# Side-chain preferences of an antibody Fv modelled against CueR

The starting design is an antibody Fv set against helices and adjoining loops of CueR, an HTH-type transcriptional regulator from Bacillus subtilis. Every structure and every change in binding described here comes from computation, not experiment.

Target sequence: MVGRDIDGAETYRISELAALAGVTKRTVDYYTNLGLLTPARSCSNYRYYDENALKRLIFIVDCKKQRLALSDIKDRLENQFPSSAKLDDEIGNLALEIDHMNQNISGILHRFERLKPEDRDKLKSKLPPEKLAVFQSFMLLLS

Starting design: VH: QVQLVQSGAEVKKPGASVKVSCKAFGYTSTKDVIHWVRQAPGQGLEWVGWILPSSGITNYAQKFQGRVTMTRDTSISTAYMELSRLRSDDTAVYYCARVDPDIRGMIIWGQGTMVTVSS VL: DIQMTQSPSSVSASVGDRVTIACRASESIDDALNWYQQRPGKAPQLLIYAADNLESGVPSRFSGSGSGTDFTLTINSLQPEDFATYYCQQYLSLPWTFGGGTKLEIK

Predicted structure:
């Protein structure tokens, strides 16, 4: 399994990646530090890149030949090669929001359960039907 | 021990396409890169691009972008270069070559394929 | 693109002579230079890589030198099989580019 990552795809040392794209190792380092390339694995003296990184680097080089600004290149990269790390961050943020919502709902449920039946009916009548529909839709998405 | 054998000569009219094959015999590495280079009659050498046969990833010279397509068939150890919208100045011998990534030199060359574009 | 300029474009020499061929890059390419030999009707063959390293099987009468922008190929004591065209090529950046060639002819 030499030169392959966990899913069997080829991996490249920085010098191999640079040669394939026709750039210097310094250029690969520069784009890595900017977050435009992500190494597949890294030790203090050794970085490895996967085939996605090679495709990204070729794309960056082509954009630089067209004299695109870095912000334009970054936008085009994200459209062409969506980052799984950014998606993981967004999923994590949603999970935290859901956890906070669950804590709030638990507190409300506890207070609701302590109400007399007539007071529960009064509270239900104050909830607009569209808000109840939102809760129901949200619970269906989570099931 | 490694050999690259290319398809035979082609005569084409302007506007047509040509597809040249390059079959490898002997041991090959998954990181080997096939480069394509052309040579017009009585002229020097011009780099067209490369393909990684293992993945199909390509990189083309800007001059050929939009007209060249490189592909491969790993089941028969064959790389292909297709050039479309041919012009008379595409008349050349087209070579495939295998590059050793350590020395970055074209150490094994195909015999060449003459492509003639004439009206 | 990095342009490669070879001189002379042709040389007439005799068996046993010493010949030098010059190659100049339009910008520094460090030692990222190859030399190829092309005999008539044949594909090119790698002679020298990284400016001064002989490829396996290449006779020791061939040598390369230089770095940066100025490079030379030297052939000592020419043999009949050395009459061919010689190309330099840079591999620092894509596209890879070649010199215009130097045709070595028998006098």

HC and LC mark the binder's heavy and light chains, each numbered sequentially. In CDR-H1, HC T30 hydrogen-bonds to target E10, and HC K31 forms a salt bridge with target E16. HC V33, W50 and N59 gather around target L20, while HC I57 rests against target E51, L54 and K55. HC R104 reaches target S15 and A19, and LC L94 covers target A21 and G22. Each variant is made from, and compared with, the best design so far, called the parent.

## 1. HC S54Y

HC S54Y enlarges a CDR-H2 serine that grazes target E10. In silico, the edit should leave affinity about the same, and the parent stays. The tyrosine finds no lasting partner, so its ring probably adds little buried surface.

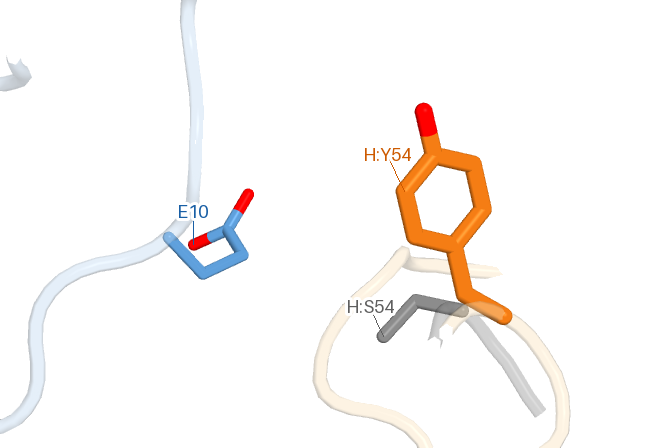
HC S54Y near target E10, with the old side chain in gray, the new one in orange and the target in blue. Dashes in these pictures mark polar contacts in a single prediction; the text counts only contacts that most of the models share.

## 2. HC R104M/LC S93G

HC R104, in CDR-H3, hydrogen-bonds to the target S15 backbone and lies against target A19, while LC S93, in CDR-L3, brushes target G22. Consider HC R104M/LC S93G, which is predicted to worsen binding greatly and is discarded. No reliable pose emerges, so the effects of removing the arginine and introducing a flexible glycine cannot be separated.

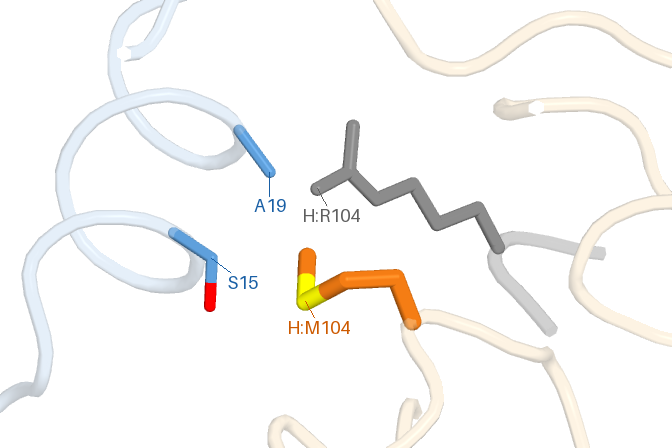
HC R104M with target S15 and A19.

## 3. HC P101L

HC P101L replaces a CDR-H3 proline that makes no stable contact. Against the target, the leucine form is predicted to perform better than the parent, and replaces it. HC L101 meets target E16 and L20, although HC R104 loses its backbone hydrogen bond. Nonpolar contact with this helical surface plausibly outweighs the loss.

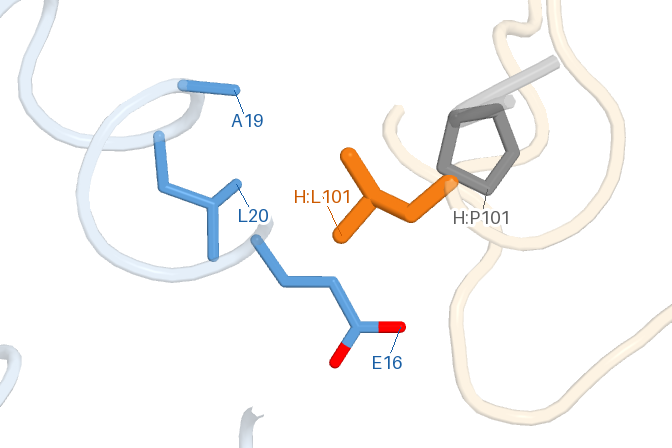
HC P101L with target E16, A19 and L20.

## 4. LC S93N

LC S93N puts an amide in place of the serine skimming target G22. With this edit, predicted binding holds steady, and the parent is kept. The asparagine is equally peripheral, and contacts gained elsewhere, including a salt bridge from HC K31 to target D5, bring no evident benefit.

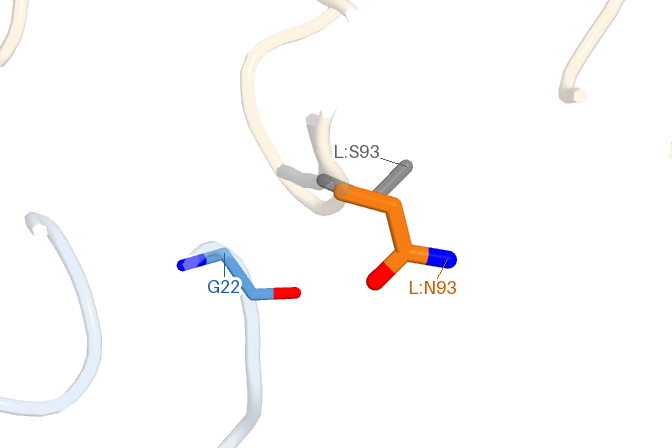
LC S93N beside target G22.

## 5. HC R104L

HC R104L removes an arginine that no longer holds a steady contact in the parent. In silico, the edit should raise affinity, and it is carried forward. The leucine settles against target A19, whose methyl group probably suits a compact nonpolar neighbour better than a long, charged one.

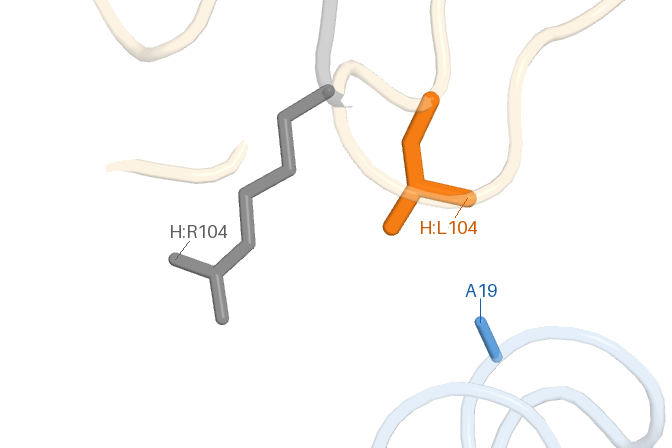
HC R104L at target A19, with the old binder superimposed on the new pose.

## 6. HC D100S/D102T

In CDR-H3, HC D100 has no regular target partner, while HC D102 forms a salt bridge with target R13 but lies near the like charge of target E16. Consider HC D100S/D102T, which is expected to improve binding and gives the next parent. Neither new residue makes a lasting contact. Reduced repulsion from target E16 may outweigh the lost salt bridge, but neither edit can be credited alone.

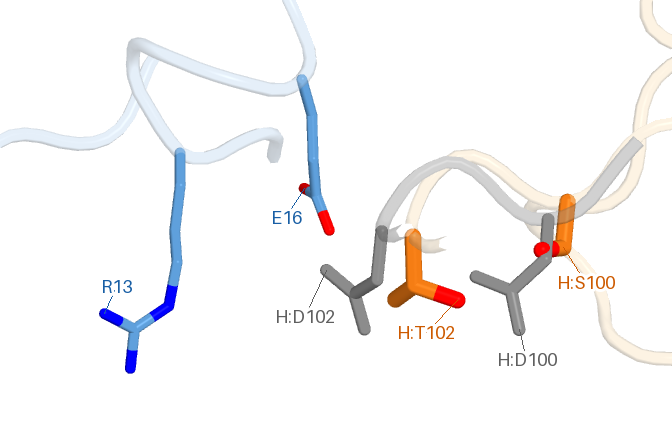
HC D100S/D102T with target R13 and E16.

## 7. HC I107E

HC I107E introduces an acid at a CDR-H3 position lacking steady target contact. The glutamate form is predicted to perform slightly better than the parent, and is adopted. It does not engage the target either, so the contacts leave this small gain unexplained.

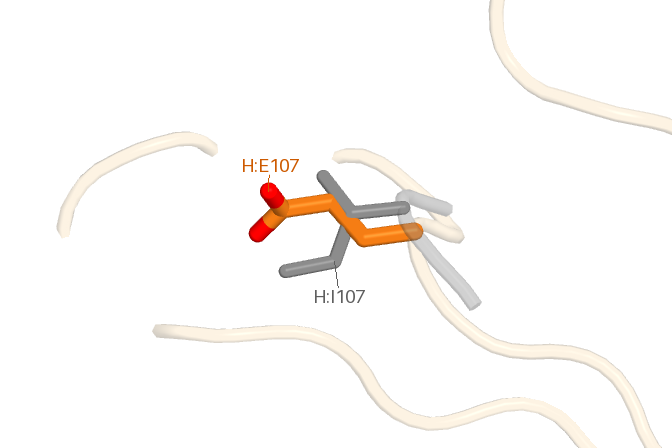
HC I107E, with no target residue near enough to draw.

## 8. HC K31E

HC K31E reverses the charge of a lysine that lies against target E10, Y12 and E16, forming a salt bridge with the last and a hydrogen bond to the target T11 backbone. With this edit, predicted binding weakens sharply, and the lysine stays. The variant cannot be placed with confidence, but repulsion from the target glutamates is a likely cause.

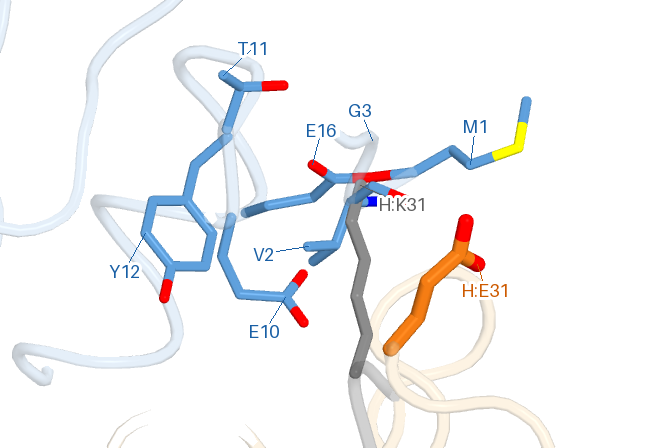
HC K31E with target residues including E10, T11, Y12 and E16.

## 9. HC W50M/S55K

HC W50M/S55K alters CDR-H2, where the tryptophan presses against target L20 and I58 and hydrogen-bonds to the L20 backbone, and the serine touches target E51. In silico, the pair should lower affinity greatly, and it is dropped. No dependable pose results. Methionine has neither the broad ring nor the hydrogen-bond donor of tryptophan, which may explain the loss, although the lysine could also contribute.

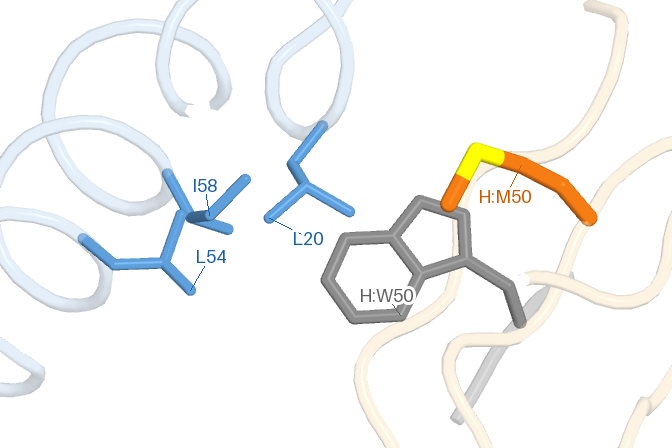
HC W50M with target L20, L54 and I58.

## 10. HC L104M

HC L104 rests on target A19. Consider HC L104M, which tends to leave modelled binding alone, so leucine remains. Methionine keeps the contact, suggesting that either nonpolar side chain serves. This casts suspicion on LC S93G in variant 2, though that variant has a different parent.

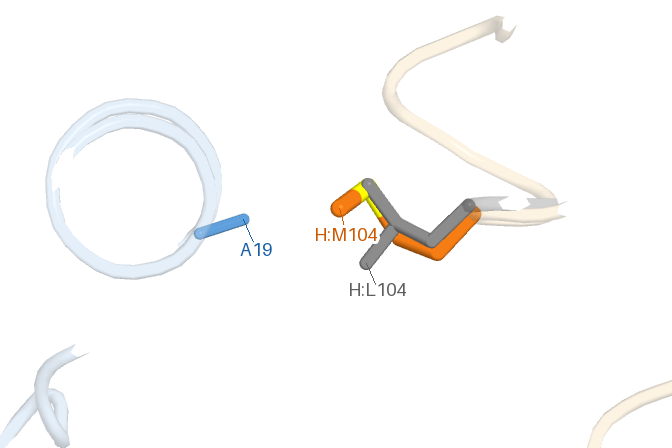
HC L104M beside target A19.

## 11. HC L101P

HC L101P restores proline where leucine now contacts target Y12, E16 and L20. Against the target, the proline form is predicted to perform far worse than the parent, and is set aside. Proline reaches only target E16, while HC L52 loses target L20 and HC T30 loses its hydrogen bond to target E10. The leucine thus appears both to fill space and to support neighbouring contacts.

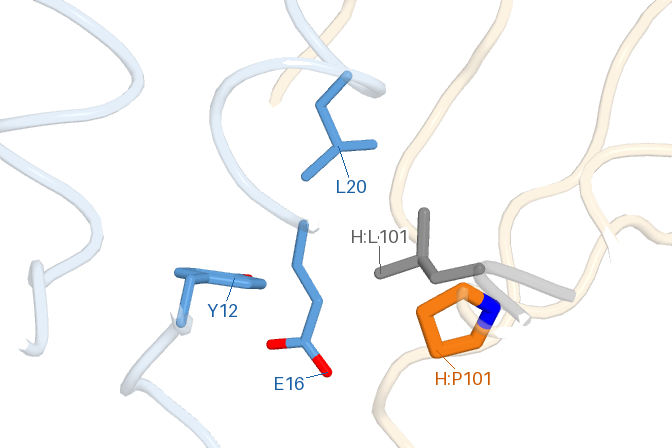
HC L101P with target Y12, E16 and L20.

## 12. HC K31R

HC K31R keeps the positive charge at the position touching target E10, T11, Y12 and E16. With arginine, computed binding is about unchanged, and the parent stands. HC R31 retains the target T11 hydrogen bond and E16 salt bridge, adding a bridge to target E10 and a bond to the target G3 backbone. Charge seems to matter more than these extra polar links, whose benefit may be offset by the cost of shedding water.

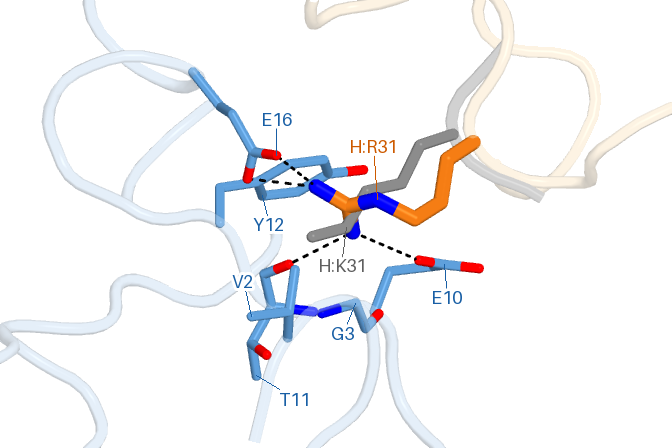
HC K31R with target residues including G3, E10, T11 and E16.

## 13. HC T30S

HC T30S trims a methyl group from the threonine that hydrogen-bonds to target E10. In silico, this should scarcely alter affinity, and threonine is retained. Serine makes the same bond, suggesting that the hydroxyl is sufficient.

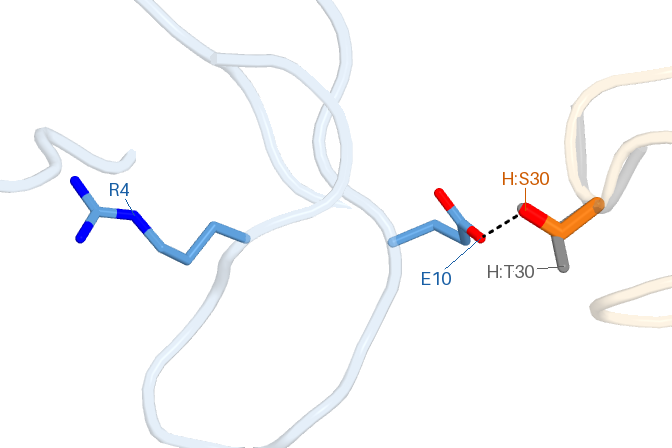
HC T30S with target R4 and E10.

## 14. HC L52I

HC L52, in CDR-H2, sits against target L20. Consider HC L52I, which is predicted to leave binding much as it is and is not adopted. Isoleucine also meets target L20, so the site apparently tolerates either branching pattern.

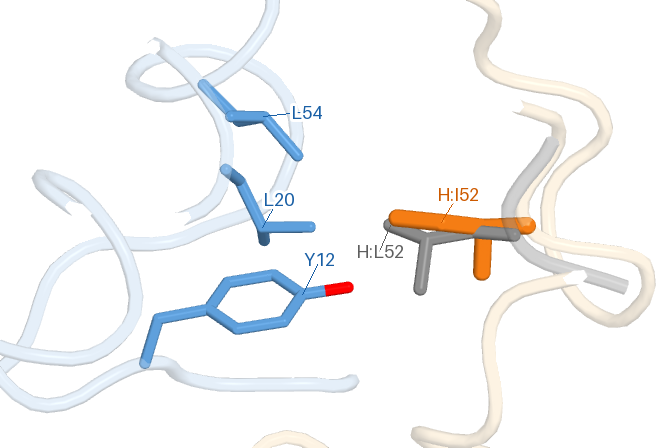
HC L52I with target Y12, L20 and L54.

## The resulting design and what CueR favors

The best design is variant 7, carrying HC D100S/P101L/D102T/R104L/I107E. Its predicted binding is far better than that of the starting design, and its interface is modelled with moderate confidence.

Final design: VH: QVQLVQSGAEVKKPGASVKVSCKAFGYTSTKDVIHWVRQAPGQGLEWVGWILPSSGITNYAQKFQGRVTMTRDTSISTAYMELSRLRSDDTAVYYCARVSLTILGMEIWGQGTMVTVSS VL: DIQMTQSPSSVSASVGDRVTIACRASESIDDALNWYQQRPGKAPQLLIYAADNLESGVPSRFSGSGSGTDFTLTINSLQPEDFATYYCQQYLSLPWTFGGGTKLEIK

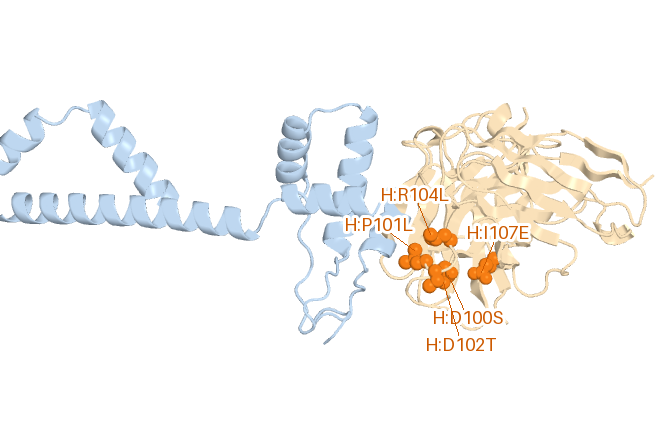
The final complex, with the target in pale blue, the binder in pale orange and side chains that differ from the start as orange spheres.

The predictions favor nonpolar cover over the target helix bearing A19 and L20: leucine at HC 101, leucine or methionine at HC 104, and leucine or isoleucine at HC 52. HC W50 probably belongs to this core, although it is edited only as part of a pair. HC I57, HC N59 and LC L94 extend the modelled interface, but no variant tests them.

Near target E10 and E16, the predictions favor lysine or arginine at HC 31, accept threonine or serine at HC 30, and prefer a neutral polar pair to aspartates at HC 100 and 102. They argue against an acid at HC 31, proline at HC 101, and the combinations HC W50M/S55K and HC R104M/LC S93G.